The starting design was a helical minibinder of 93 residues that laid its first and third helices against a response regulator receiver protein from Spirosoma. All structures and binding effects described here were computed, and none is an experimental result.

Target sequence: MNTLPLFNSTTLPPLVLVLDDDEDDCFLLTHLVNELFSEQVSLVCTTNQADFLAQVASPEQALALIMLDYHLPLTTAEELICYIRAQADLQPVPVVVWSAQATPQQQQACLVNGASDYLAKQTGLGNLSAQLHQVFTRYILPLSGSSYR

Starting binder sequence: GLSPGEYLEERRERKRGFREARAQDVRFLRRFRAAVETGSFEGLIAPLDAMRQNPILPTLILIMIRFLERHARDPRLRALALRGLRELYAAAQ

This is the structural model for those sequences.
């Protein structure tokens, strides 16, 4: 094992904020991140838009990534992406859409409106864990000083 | 295509199927965490042996490795994690 801890001080790790109304998704994300990335990533999974917007408005940690379920009860991911991109302080934050079911048209609409990525949700702990590793490596956990092949 | 009512029903069915798959993932993770906390992998190993070709075992091994790293300074939890890893590697054979 040749990985140095990124956060071994009192500094809080970068925050991943998730909006996903499926409580099982939030349970899995929260616990897998705690088990696999506990000192590198902090994750908050909100199950409704009001809680999500409250977290955005009260940034107690460096917000490093937003993940949105495409299928939301009150809005679409495209509409929420547009809102996020209209907020100047959120412009640099990557936005990844994460969907159980996707069409090319939905993917294109999200990317055109400013999503950084559009991913199909994986089932199975192994597949989900690999997907989280890929997303976090791309957007949060640069390999500077620690190369993994 | 589909009427608005038919579209909404198809969306609900797709979401329900995904939720069922997630419930299976949740059950495995809860059983794994319980096994780590009690130091008893007996109830976990039988399902893993039946799922030997399932990629879940490498993920559980990784979770246990990270658990060991977090608790390396606690000799009791370290010994527990090393035993758990031995059992998980045996199940992966």
């Amino acid at each position: 094992m040749n990985t140095l801890p990124l956060f071994n001080s009192t500094t809080l790790p970068p925050l991943v904020l998730v909006l996903d109304d499926d409580e099982d998704d939030c349970f899995l994300l929260t616990h897998l991140v705690n088990e696999l990335f506990s000192e590198q990533v902090s994750l908050v999974c909100t199950t409704n838009q009001a809680d999500f917007l409250a977290q955005v408005a009260s940034p107690e940690q460096a917000l490093a990534l937003i993940m949105l379920d495409y299928h939301l009860p009150l809005t679409t991911a495209e509409e929420l992406i547009c809102y996020i991109r209209a907020q100047a302080d959120l412009q640099p934050v990557p936005v990844v859409v994460w969907s159980a079911q996707a069409t090319p048209q939905q993917q294109q609409a999200c990317l055109v409106n400013g999503a950084s990525d559009y991913l199909a949700k994986q089932t199975g702990l192994g597949n989900l864990s690999a997907q989280l590793h890929q997303v976090f490596t791309r957007y949060i956990l640069p390999l500077s000083g620690s190369s993994y092949r | 295509g589909l009427s608005p009512g038919e579209y909404l029903e198809e969306r609900r069915e797709r979401k329900r199927g995904f939720r069922e798959a997630r419930a299976q993932d949740v059950r495995f993770l809860r059983r794994f965490r319980a096994a780590v906390e009690t130091g008893s992998f007996e109830g976990l190993i039988a399902p893993l042996d039946a799922m030997r070709q399932n990629p879940i075992l490498p993920t559980l091994i990784l979770i246990m490795i990270r658990f060991l790293e977090r608790h390396a300074r606690d000799p009791r939890l370290r010994a527990l994690a090393l035993r758990g890893l031995r059992e998980l590697y045996a199940a992966a054979q």

Binder helix 1 ran from target His71 and Gln101, past an acidic patch around Asp21 and Asp25, to the target helix bearing Phe27, Leu28 and His31. The target loop from Lys121 to Gly124 lay alongside it. Binder helix 3 reached from target Leu125 to Glu35 and Leu36. Each variant was made from, and compared with, the best binder so far, called the parent sequence.

The first variant was Asp25Glu+Pro55Ala+Arg66Ser. Binder Asp25 had touched target Leu28 and Leu125 and hydrogen-bonded to the Gly124 backbone. Loop residue Pro55 had grazed target Gly126, and Arg66 had bonded to the backbone of target Leu36. The predicted effect was strongly negative, and the binder could not be placed reliably. Disrupted backbone hydrogen bonds were a possible cause, but no single replacement could be blamed.

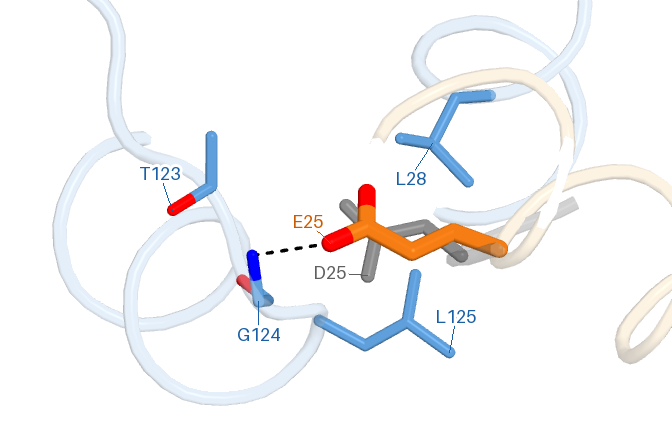
Asp25Glu near target Leu28, Gly124 and Leu125, with the old side chain gray, the new one orange and target residues blue. Only one of the repeated predictions is pictured each time, with dashes for its possible hydrogen bonds; the text counts only contacts that most of the models share.

Arg14Ala shortened a helix 1 side chain that had hydrogen-bonded to target Gln101. It was predicted to stabilize the complex and entered the parent sequence. Ala14 rested against target His71 and Gln101, while binder Tyr7 gained contacts with target Leu72, Leu74 and Thr75. Removing bulk probably let this end of the helix settle closer, although binder Arg66 lost its packing against target Leu36.

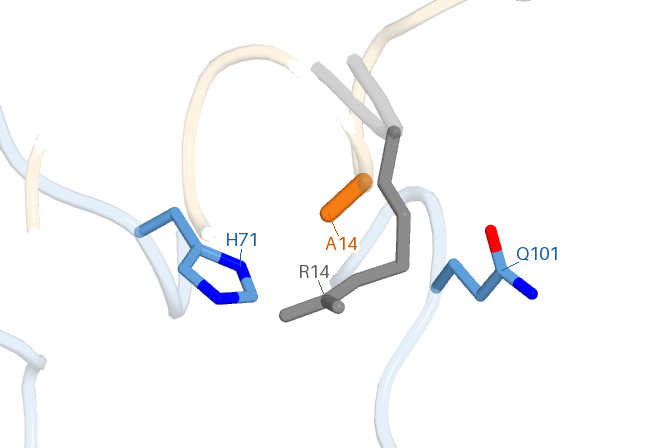
Arg14Ala beside target His71 and Gln101, with the old binder overlaid on the new pose.

Farther along helix 1, Arg33Val replaced an arginine that had leaned on target His31 and hydrogen-bonded to it. The predicted effect was negative, so the parent sequence stood. Val33 made no lasting target contact, and a new contact between binder Leu29 and target His31 apparently did not make up the loss.

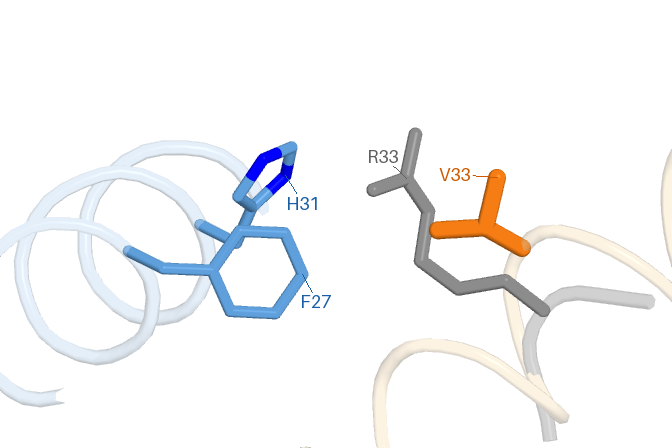
Arg33Val with target Phe27 and His31.

Phe18Tyr added a hydroxyl to a helix 1 ring lying against target Ala100, Lys121 and Thr123. Predicted stability hardly moved, and phenylalanine stayed. Tyr18 kept those neighbors and hydrogen-bonded to target Asp25, a gain perhaps offset by the cost of taking both polar groups out of water.

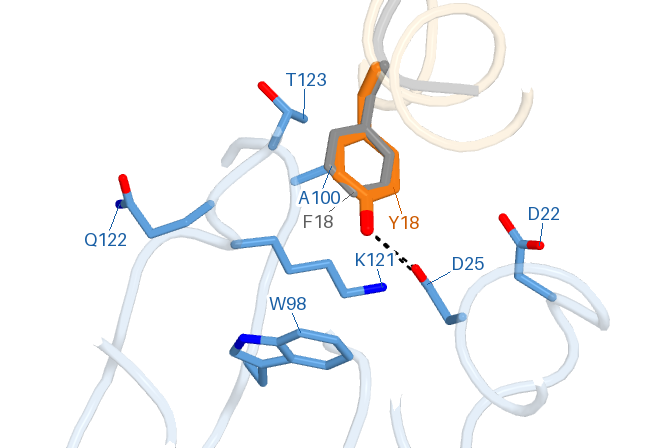
Phe18Tyr among target Asp25, Ala100, Lys121 and Thr123.

Leu57Asp put a charge on a binder loop position with no persistent target contact. The predicted effect was neutral, and the variant was set aside. Asp57 hydrogen-bonded to the backbone of target Leu125 and Gly126, at the start of a helix, where free amide groups suit a carboxylate. Binder Arg11 and Arg22, however, lost bonds to the target backbone, which may have canceled the benefit.

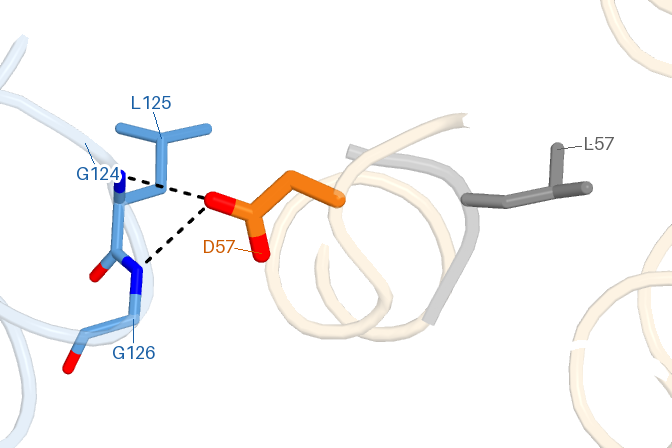
Leu57Asp near target Gly124, Leu125 and Gly126, with the old binder overlaid on the new pose.

In Glu10Gly+Val26Ile+Asp74Ser, the glutamate had hydrogen-bonded to target His71, the valine had nestled against target Asp24, Phe27 and Leu28, and the loop aspartate had lacked a regular target partner. The combination was predicted to destabilize the complex greatly and was dropped. No trustworthy binding arrangement emerged, so contacts offered no explanation. Glycine may have loosened helix 1, or isoleucine may have crowded a snug site.

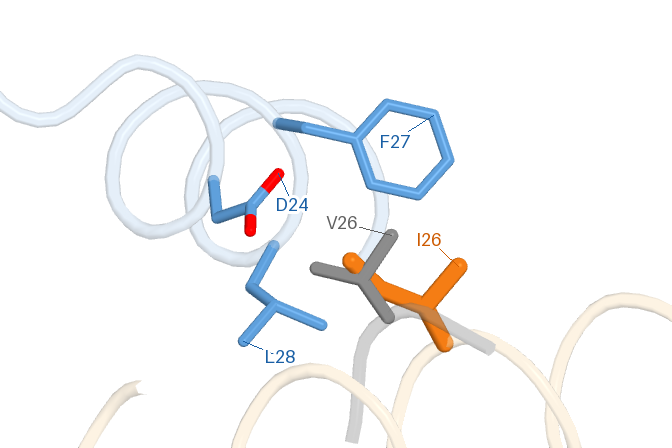
Val26Ile with target Asp24, Phe27 and Leu28.

Glu13Lys+Leu29Ile+Arg73Thr altered a helix 1 leucine that had touched target Phe27 and Leu28. Binder Glu13 had only brushed target Gln101, and Arg73 lay in a loop outside the interface. A large negative effect was predicted, leaving the parent sequence in place. Ile29 also reached target His31 and Leu125, while Lys13 and Thr73 held no target partner. Binder Tyr7, Ile56 and Leu62 lost contacts, suggesting a shifted fit that could not be traced to one replacement.

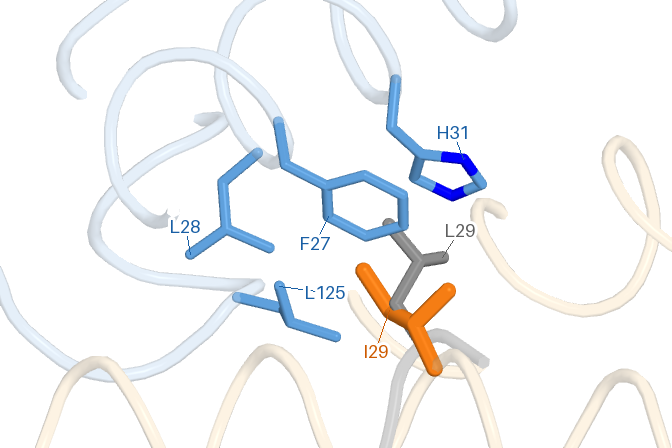
Leu29Ile among target Phe27, Leu28, His31 and Leu125.

Arg22His+Arg33Val+Leu57Asp joined two earlier replacements to one in the middle of helix 1. Binder Arg22 had touched target Asp24 and Leu28, formed a salt bridge with target Asp25 and bonded to the Gln122 backbone. Binder Arg33 had held target His31, and Leu57 had been unengaged. This variant was predicted to stabilize the complex greatly and became the parent sequence.

His22 fitted among target Leu28, Thr123 and Leu125 and hydrogen-bonded to the Gly124 backbone. Val33 met target Phe27, and Asp57 bonded to the backbone of target Leu125. A compact ring plausibly suited this partly hydrophobic site better than a long, charged chain. Neither companion had helped alone, which pointed to His22, but it was never tested by itself and the three may have cooperated.

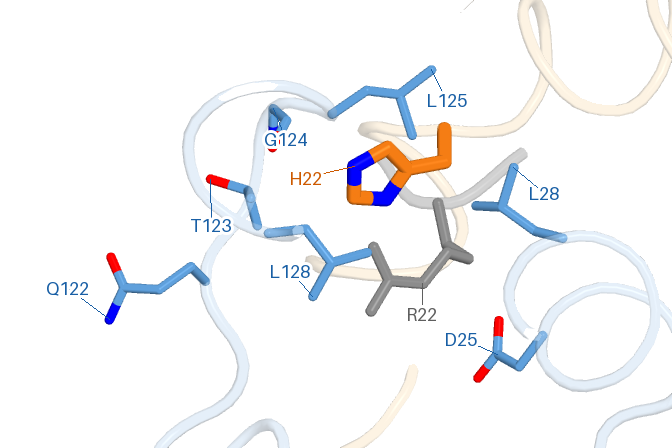
Arg22His with target Asp25, Leu28, Thr123, Gly124 and Leu125.

On helix 3, Phe67Tyr modified a ring resting on target His31 and Glu35. It was predicted to leave stability about the same and was not kept. Tyr67 touched the same residues, its hydroxyl apparently adding nothing useful.

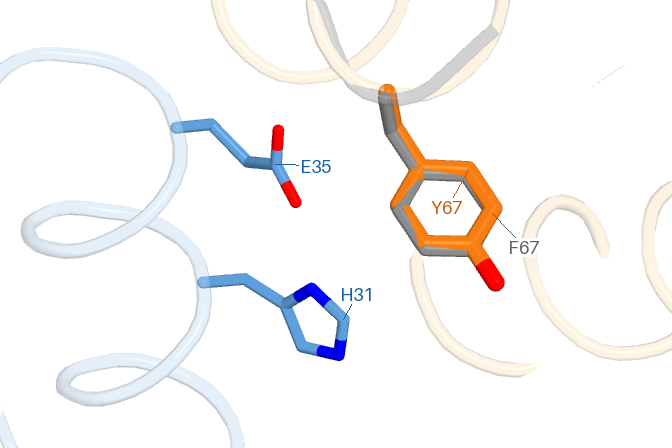
Phe67Tyr beside target His31 and Glu35.

Phe67Met exchanged that same ring over target His31 and Glu35 for a flexible chain. The prediction was again neutral, and Phe67 remained. Methionine preserved both contacts, and binder His71 gained a hydrogen bond to target Glu35. Covering this surface seemed not to require an aromatic group.

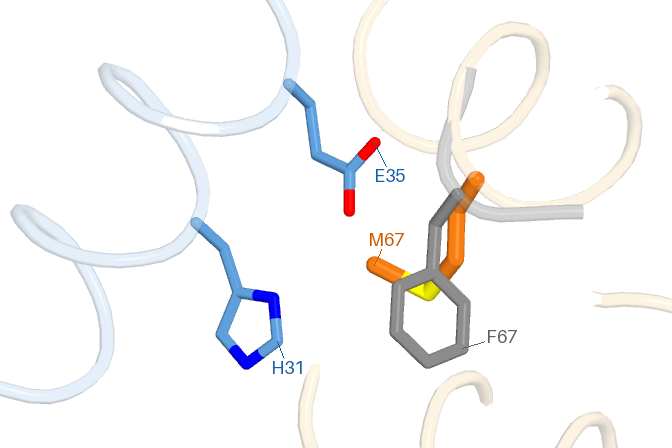
Phe67Met beside target His31 and Glu35.

Pro47Val changed a helix 2 residue that lay away from the interface. Its predicted effect was positive, and it was carried forward. Val47 did not engage the target either, and binder Leu62 lost contact with target Leu36, so the contacts did not explain the gain. Because proline interrupts helical hydrogen bonding, its removal may have steadied the binder's own fold.

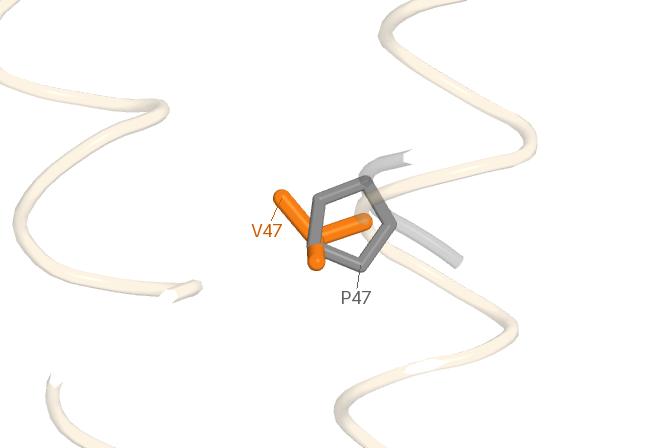
Pro47Val, with no target residue near enough to draw.

Leu29Tyr enlarged a side chain that now sat against target Phe27 and His31. The variant was predicted to destabilize the complex severely and was discarded. Tyr29 kept both neighbors and even hydrogen-bonded to His31, but binder Ile63 and Phe67 lost that histidine, and Phe67 also lost target Glu35. The larger ring probably wedged helix 3 away.

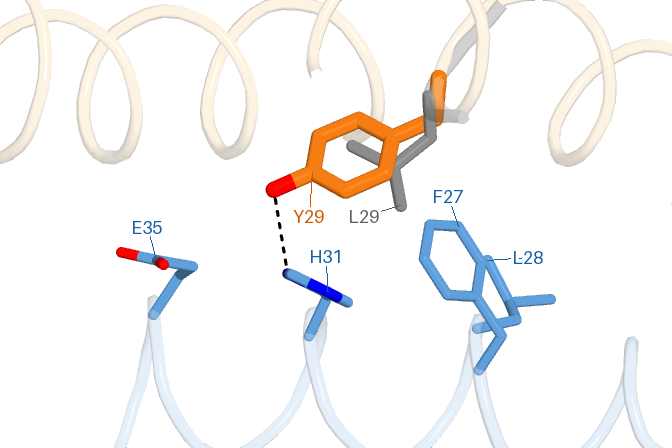
Leu29Tyr among target Phe27, Leu28, His31 and Glu35.

Thr59Val swapped a hydroxyl for a methyl where helix 3 met target Leu125. No appreciable effect was predicted, and threonine was retained. Val59 made the same contact, suggesting that shape mattered more here than polarity.

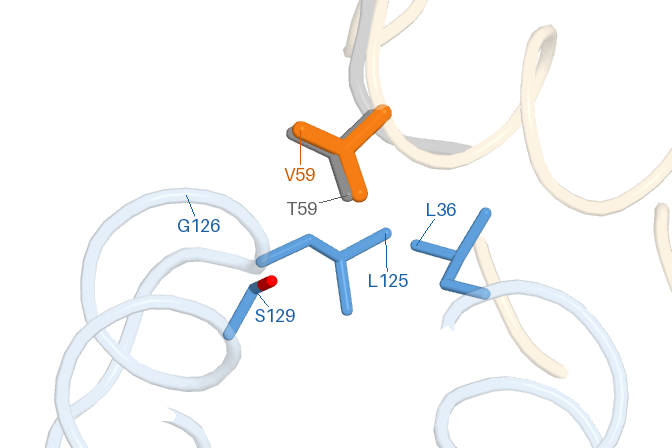
Thr59Val near target Leu36, Leu125, Gly126 and Ser129.

Leu68Ala+Glu69Gln+Leu80Arg changed positions in helices 3 and 4 that had no sustained contact with the target. Their joint predicted effect was negligible, and the parent sequence was unchanged. The new residues also stayed clear of the interface, which likely accounted for the tolerance.

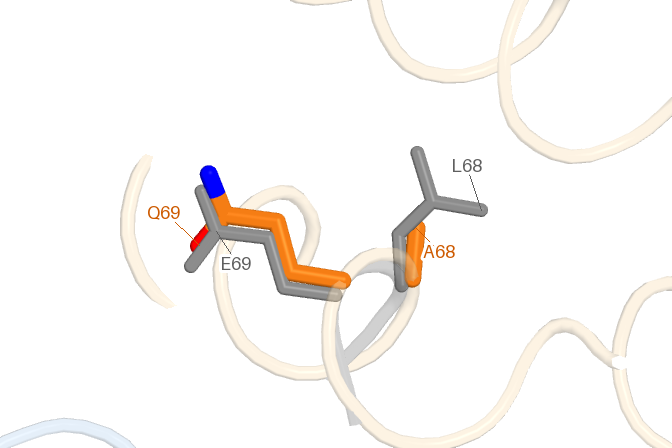
Leu68Ala and Glu69Gln, with no target residue near enough to draw.

In Ala14Tyr+His22Ser+Leu60Tyr, the alanine had touched target Gln101, the histidine had engaged target Leu28 and Thr123 through Leu125, and the helix 3 leucine had met target Leu125. The predicted effect was sharply negative, and the variant was rejected. Tyr14 added target His71 and Tyr60 added target Leu28, but Ser22 kept none of the histidine's contacts, and binder Asp25 parted from target Leu125. Vacating the histidine's site was a plausible cause, though either tyrosine could also have crowded the interface.

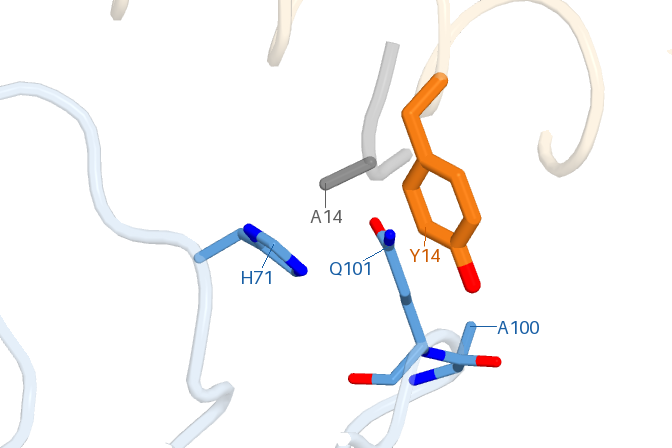
Ala14Tyr near target His71, Ala100 and Gln101, with the old binder overlaid on the new pose.

The best design of the series carried Arg14Ala+Arg22His+Arg33Val+Pro47Val+Leu57Asp. It had a confidently modelled interface and was predicted to form a far more stable complex than the starting design.

Final binder sequence: GLSPGEYLEERREAKRGFREAHAQDVRFLRRFVAAVETGSFEGLIAVLDAMRQNPIDPTLILIMIRFLERHARDPRLRALALRGLRELYAAAQ

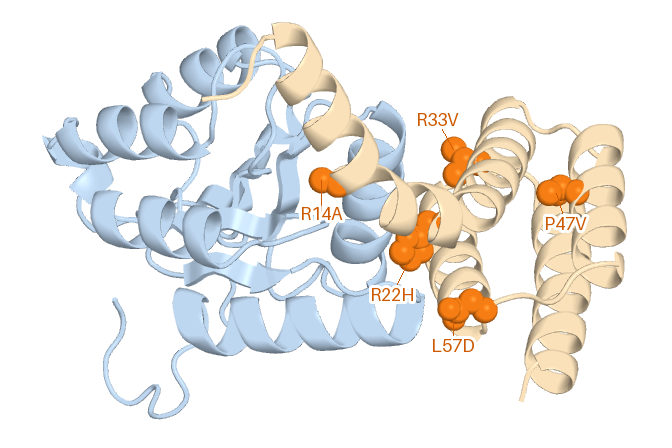
The whole final complex, with the target pale blue, the binder pale orange and side chains that differ from the start as orange spheres.

Overall, the predictions favored a binder that closely covered target Leu28 and Leu125, using His22, Asp25, Val26, Thr59 and Leu60, while His22 and Asp57 hydrogen-bonded to the nearby target backbone. Binder Arg11, Lys15, Arg19 and Arg30 supplied positive charge for the acidic patch, and Arg70 paired with target Glu35. Hydrophobic binder residues Leu29, Ile63 and Phe67 shared the surface around target His31. Many of these roles rested on modelled contacts alone.

The predictions also favored a small residue at binder position 14 and valine over proline at 47. They accepted phenylalanine or tyrosine at 18, threonine or valine at 59, and phenylalanine, tyrosine or methionine at 67. They argued against tyrosine at 29 and, less specifically, against the combinations that disturbed binder His22, Asp25, Val26 or Leu29. An added hydrogen bond brought no predicted benefit when it came at the expense of the surrounding fit.